# A helical minibinder against a polyketide cyclase

The surface covered by this binder lies on a polyketide cyclase from Massilia arenosa. It consists of a helical stretch rich in alanine and leucine, together with neighbouring loops and strands that carry nonpolar side chains and a few arginines. All structures and binding outcomes described here were computed, and none was measured.

Target sequence, possibly one domain of the protein: MRDNTGIALSRPLPLDAIRLPAAAAVLVSRAPRCVSYELHGHLAAPPAAVWAALRDVERWPRWTPTVTRAAWVHQATLVTGARVRLHQPGLLPATWTVEQAEPFRGFSWSCQGLGVSVQAGHWIEPAADGCQLCLTITLRGPCAAAAALLFGRLNQRYLQRELAGLAEYLGRCHPPVSMNGDATP

Starting binder, 70 residues: SERERRIERALSEIRARMRAIRRLEQAGDDEEADRRKASLFRFIQQILEQLDGEDREEILRTLEREFGVI

In silico complex, binder last:
Amino acid sequence: MRDNTGIALSRPLPLDAIRLPAAAAVLVSRAPRCVSYELHGHLAAPPAAVWAALRDVERWPRWTPTVTRAAWVHQATLVTGARVRLHQPGLLPATWTVEQAEPFRGFSWSCQGLGVSVQAGHWIEPAADGCQLCLTITLRGPCAAAAALLFGRLNQRYLQRELAGLAEYLGRCHPPVSMNGDATP
Amino acid sequence: SERERRIERALSEIRARMRAIRRLEQAGDDEEADRRKASLFRFIQQILEQLDGEDREEILRTLEREFGVI
Repeated sequence: MRDNTGIALSRPLPLDAIRLPAAAAVLVSRAPRCVSYELHGHLAAPPAAVWAALRDVERWPRWTPTVTRAAWVHQATLVTGARVRLHQPGLLPATWTVEQAEPFRGFSWSCQGLGVSVQAGHWIEPAADGCQLCLTITLRGPCAAAAALLFGRLNQRYLQRELAGLAEYLGRCHPPVSMNGDATP
Repeated sequence: SERERRIERALSEIRARMRAIRRLEQAGDDEEADRRKASLFRFIQQILEQLDGEDREEILRTLEREFGVI
């Protein structure tokens, strides 16, 4: 469990912080050599469907505008130590290394630059009518302030776009049960 | 000193590129502004690789003081 100065997904998340994907507010925390961004959102899809979408990393460009290309470097499975080359608009291509992956609960990965490490997390918590997704970006190191200065608004916007894109994708691939009876193929 | 001249040259270049980025943002060209931010961060990283820890901290403190929000 992470302390109160960081983003903690091992603790229950406040469900009343962010309800819907569009224009959801990103929480920003600043400390010496550490800047964190956190977005919470509800998805009307079960944890298994969310996990299936997240683990299929090479198909992320189909549902999020924040990734134009994703390719596994050696492994084709989202497990600790696996590496993915990502191309994102407005950012240099980077290789991300999976730090933690727990099926149906989420994963984190990181990339390193001179003077800053970037860690991103995608965490799933079951909820009564779907799940809560917590998206995080944490910048650590002596260049964290410079990175936050240059990329902070982009990072916040990318979290929002990822949440919205995932919600739309899950609505197409795993339509929620509806009172209107849309069970026909 | 040569140390001071190197820092001043770096800061001058960073300031110029920050102004160009702000002009792009004011003109609504956020995609190009974001691309230039990525390029500028790489430039800053290259400069910091060439300097020791004290010089690195001096540059970072100056940038935060002058450009705290983008």

In the starting model, the binder's second helix made most of the contacts. Its F41 lay against target V116, A146, A147, L150 and F151, while binder M18, K37 and L40 also met L150. The third helix reached target C143 and L149. Each candidate was made from the best design so far, called the parent, and compared with it. Mutations always refer to the binder.

## 1. D34->M/L48->F

This pair of mutations in the second helix was predicted to bind far better than the starting design. D34 had only grazed target G90 and L154, whereas M34 packed against G90, L91 and F151. Farther along the helix, F48 settled onto target C143, which the leucine had hardly reached.

The pose also shifted, bringing binder L60 against target A145 and taking binder F67 off L149. Removing a charge beside nonpolar residues and adding a broad aromatic ring could each have helped, but this candidate could not separate the two. Both mutations were carried forward.

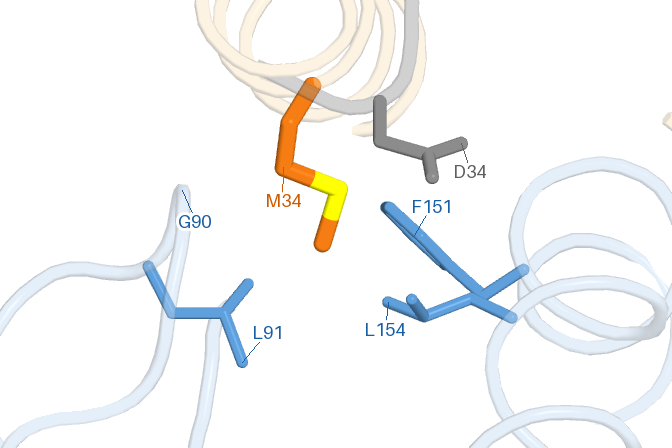
D34->M with target G90, L91, F151 and L154, showing the old side chain in gray, the new one in orange and the target's residues in blue. These views use one predicted model apiece and draw its polar contacts as dashes; the discussion ignores those that don't recur across predictions.

## 2. L63->R

With L63->R in the third helix, the candidate was predicted to bind far worse. The leucine had rested on target L149, but the arginine scarcely touched it. As the pose moved, binder M18 also left L149, M34 left F151, and K37 traded its hydrogen bond to the backbone of target L150 for one to G90. A charged side chain was probably a poor partner for the target's leucine. The parent was retained.

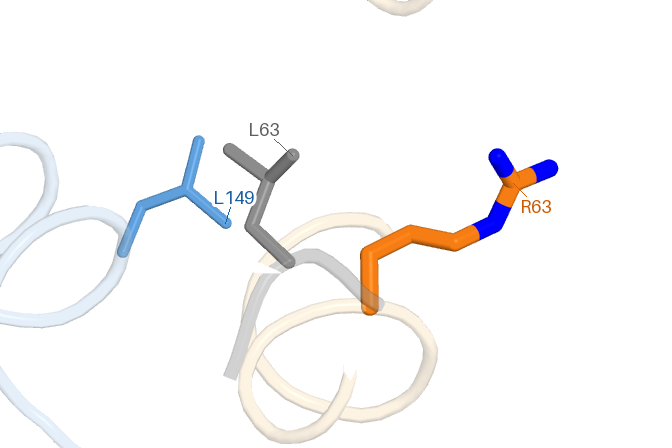
L63->R beside target L149, with the old binder laid onto the new pose.

## 3. L40->R

Predicted binding was far worse after L40->R in the second helix. L40 had packed against target L150, while R40 found no stable partner. Binder M34 lost target G90, F41 lost V116, and Q45 lost its hydrogen bond to the L114 backbone. A new contact between binder F48 and target L149 did not compensate. The likely lesson was that L150 needs nonpolar cover, and the mutation was dropped.

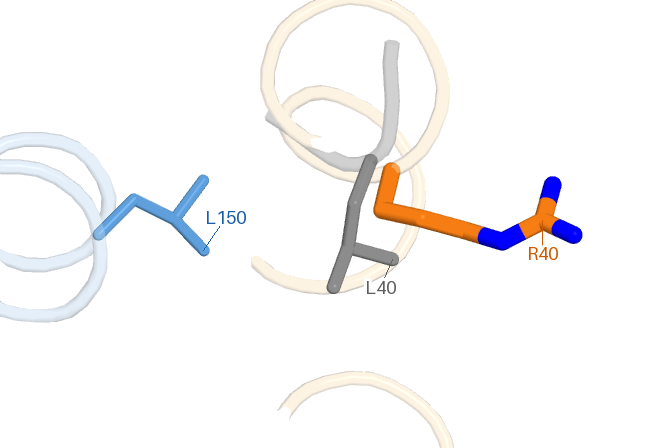
L40->R beside target L150.

## 4. E25->R/E64->L

The candidate carrying E25->R in the first helix and E64->L in the third was predicted to bind worse. Position 25 had no lasting target contact in either form. E64 had lightly touched target R30 and L149, and L64 packed on L149.

The added packing therefore came with no net benefit. Removing two acidic groups and adding an arginine made the binder more positive, which may have been unfavorable near the target's arginines, although neither mutation could be blamed individually. Neither was kept.

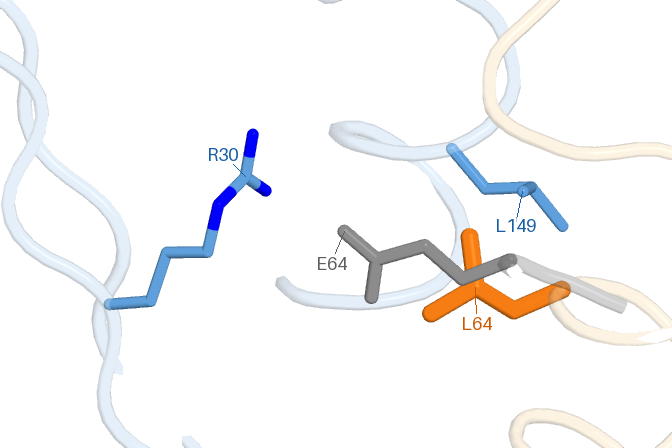
E64->L with target R30 and L149.

## 5. R42->Y

R42->Y, in the second helix, gave a candidate expected to bind worse than its parent. The arginine had just brushed target L114, and the tyrosine made no consistent contact. Elsewhere, binder Q45 gained packing on L114, and the terminal I70 formed backbone hydrogen bonds with target G152 and R153. These contacts did not explain the decline. R42 stayed.

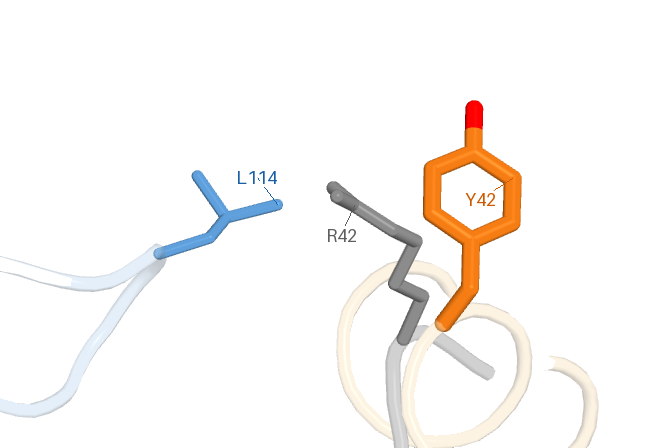
R42->Y near target L114.

## 6. Q45->L

The prediction for Q45->L, also in the second helix, was worse binding. Glutamine had hydrogen-bonded to the backbone of target L114 and packed on C143. Leucine packed on both residues, but its hydrocarbon side chain could not form that bond. Binder F41 also lost contact with target V116. Either loss may have mattered in this parent, which remained in place.

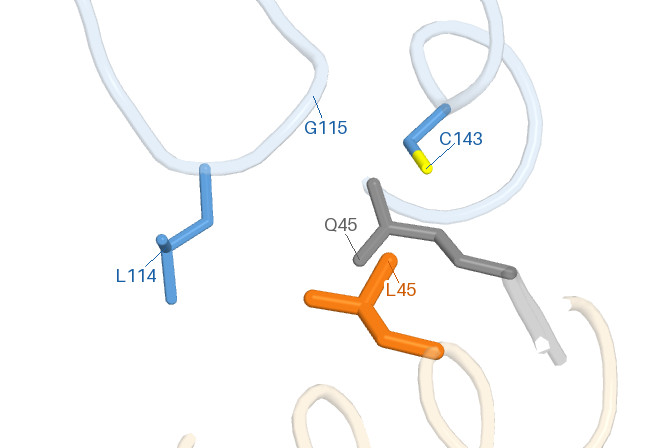
Q45->L with target L114, G115 and C143.

## 7. L60->M

Making L60->M in the third helix produced a design predicted to bind better. Leucine had covered target A145 and A146, and methionine kept both while extending to L149. Binder I44 also gained target A146, and Q45 packed on L114 as F41 left it.

Methionine is longer than leucine and unbranched, which plausibly let it lie across the small alanines and still reach L149. This candidate became the parent.

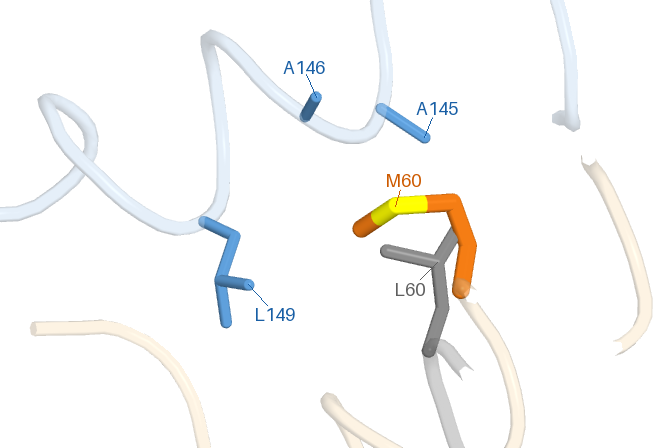
L60->M with target A145, A146 and L149.

## 8. I70->V

Predicted binding was about the same with I70->V at the binder's C-terminal tail. Isoleucine had made only glancing contact with target L149, L150 and R153. Valine packed on L149, G152 and R153, and its backbone hydrogen-bonded to target R30 and Y37.

Binder R22 also came near target R153, a pairing of like charges that might have offset a gain. Alternatively, contacts made by a chain end may simply have been worth little. The mutation was not adopted.

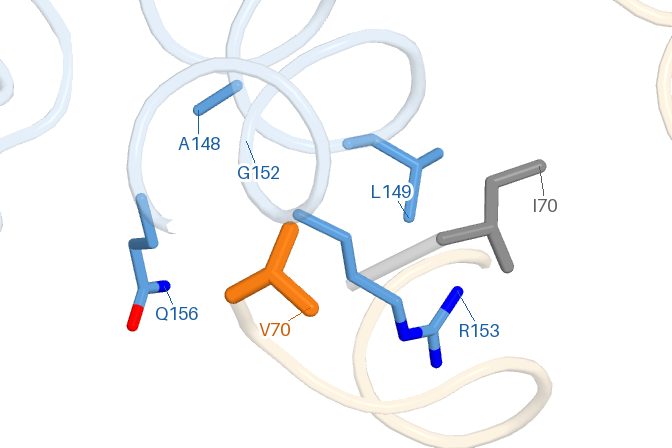
I70->V with target A148, L149, G152, R153 and Q156, with the old binder laid onto the new pose.

## 9. M34->S

M34->S in the second helix left predicted binding essentially unchanged. In this parent, methionine packed on target G90, F151 and L154, whereas the small serine touched only G90. A large nonpolar side chain thus appeared dispensable here. By inference, the gain in candidate 1 owed more to F48, to removal of the aspartate, or to both than to methionine's packing. M34 was retained.

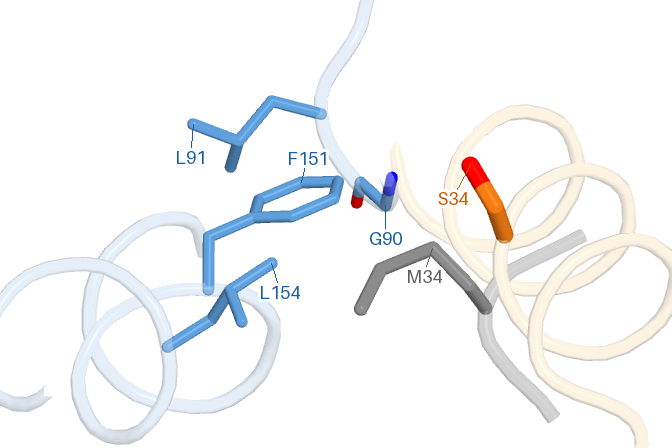
M34->S with target G90, L91, F151 and L154.

## 10. R56->K

The mutation R56->K in the third helix was predicted to make the design bind worse. Arginine had packed on target P142, despite lying near the like charge of target R33. Lysine barely reached the proline, and neighbouring binder E57 lost its contact with target P32.

Since both side chains are positive, shape was the likelier cause: arginine's greater reach and flat guanidinium group may have suited the proline ring. The parent stood.

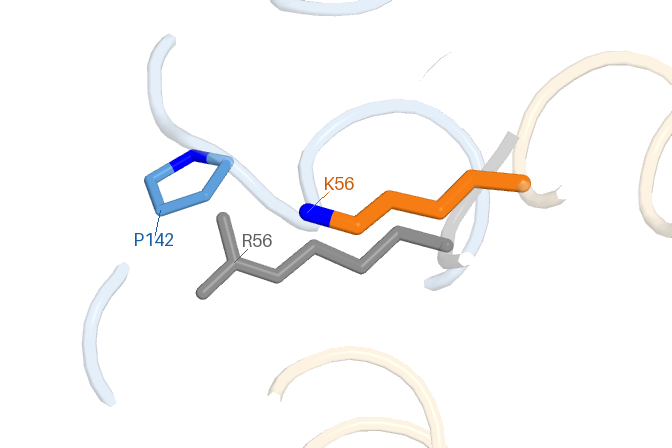
R56->K beside target P142.

## 11. R56->L/L63->H

Together, R56->L and L63->H in the third helix were predicted to bind far worse. L56 no longer met target P142, and H63 no longer met L149. Binder Q45 lost target C143, and E57 left P32. New contacts, including binder F48 on P142 and E64 on R30, did not make up the difference.

The damage could not be divided between the mutations, but it agreed with candidates 2 and 10, where losing the same packing accompanied worse predictions. Both were discarded.

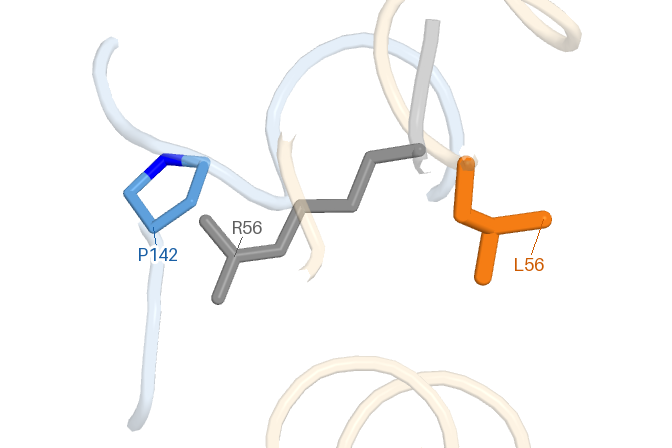
R56->L beside target P142.

## 12. I70->F

For I70->F at the tail, the model predicted no appreciable change in binding. Where isoleucine had skimmed the surface, phenylalanine packed on target L149, G152 and R153 and made backbone hydrogen bonds to R30 and Y37. Binder M34 lost target L154.

A small and a large side chain had now given the same contacts and the same outcome, suggesting that this terminal position contributed little. I70 remained.

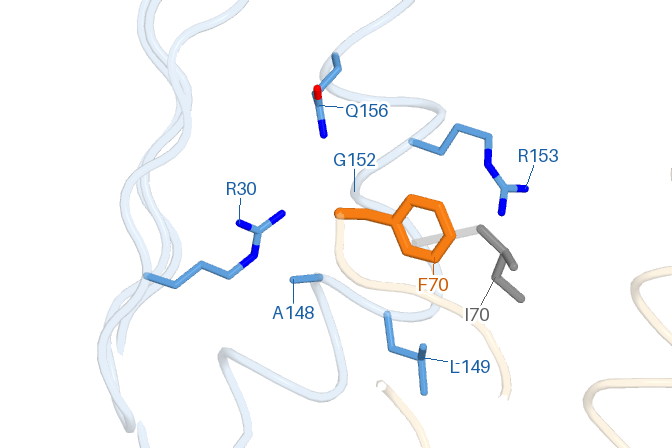
I70->F with target R30, A148, L149, G152, R153 and Q156, with the old binder laid onto the new pose.

## 13. Q45->L

Tried on the parent containing M60, Q45->L was predicted to bind about equally well. Leucine preserved the packing on target L114 and C143 and gave up the hydrogen bond to the L114 backbone. Unlike in candidate 6, binder F41 did not lose target V116. The hydrogen bond therefore seemed expendable in this setting, but with nothing gained, Q45 was kept.

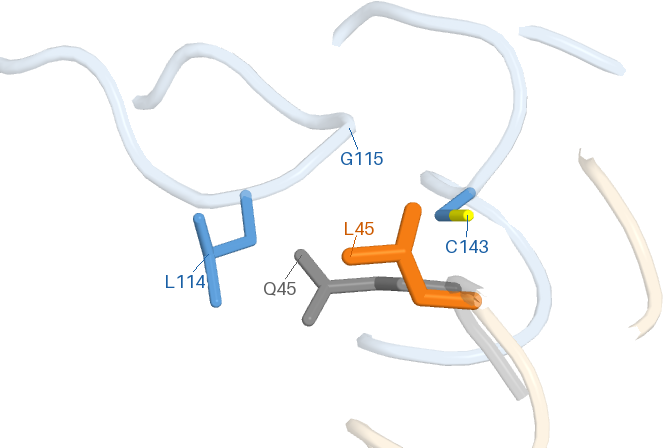
Q45->L with target L114, G115 and C143.

## 14. A38->H

A38->H in the second helix was predicted to bind better. Alanine had barely reached target F151. Histidine packed on F151 and L91 and hydrogen-bonded to the backbone of G90, while binder M34 lost target L154.

An imidazole ring offers both a flat face and polar nitrogens, which probably suited a spot where nonpolar side chains adjoin accessible backbone. This candidate became the parent.

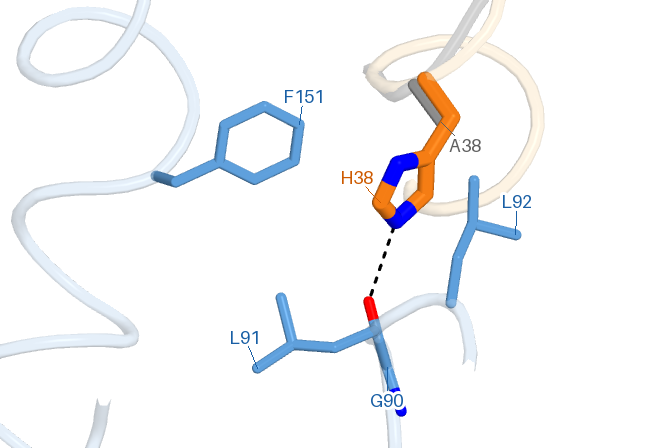
A38->H with target G90, L91, L92 and F151.

## 15. Q45->L

With H38 present, Q45->L made little difference to predicted binding. Leucine again packed on target L114 and C143 without the glutamine's hydrogen bond, and binder R56 lost contact with target P142. Across the three parents, this mutation was unfavorable once and neutral twice, so its cost appeared to depend on the surrounding interface. It was not carried forward.

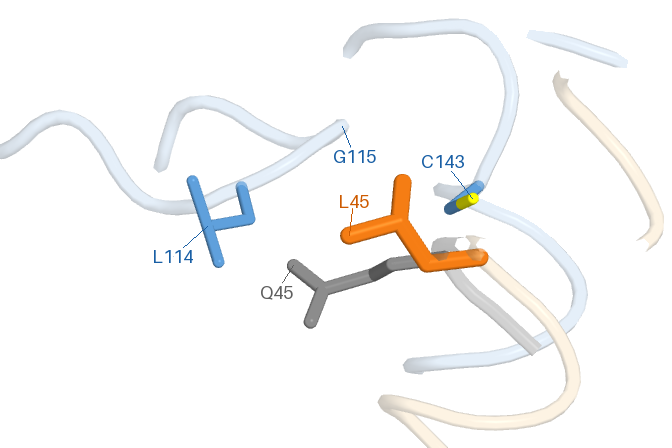
Q45->L with target L114, G115 and C143.

## The resulting design

The best design was candidate 14, carrying D34->M/A38->H/L48->F/L60->M. It was predicted to bind far better than the starting design, and its interface was modelled with confidence.

Final sequence: SERERRIERALSEIRARMRAIRRLEQAGDDEEAMRRKHSLFRFIQQIFEQLDGEDREEIMRTLEREFGVI

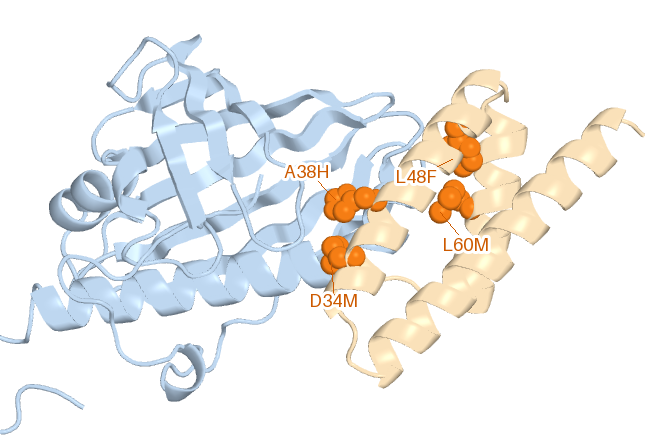
The whole final complex, with the target in pale blue, the binder in pale orange and the side chains that differ from the start as orange spheres.

## What this target wants

The predictions favored nonpolar cover over the target's helical patch from A145 to F151. Binder F41 sat at its centre, supported by M18, K37 and I44, although none of these was mutated. The candidates supported leucine at binder position 40 against target L150, leucine at 63 against L149, and methionine at 60 across A145, A146 and L149. F48 covered target C143, though its benefit was never isolated.

Around this patch, the predictions favored side chains that combined packing with polar groups: histidine at binder position 38 by target G90, L91 and F151, and arginine at 56 on P142. Glutamine at 45 was never bettered by leucine. R42 was preferred to tyrosine for unclear reasons, and E64 formed a salt bridge with target R30 in the final model. Position 34 tolerated methionine or serine, and position 70 accepted nonpolar residues of different sizes.

The changes to avoid, according to the predictions, were arginine at binder positions 40 and 63 and replacements at 56 that gave up target P142. Extra contacts at the tail brought no predicted gain.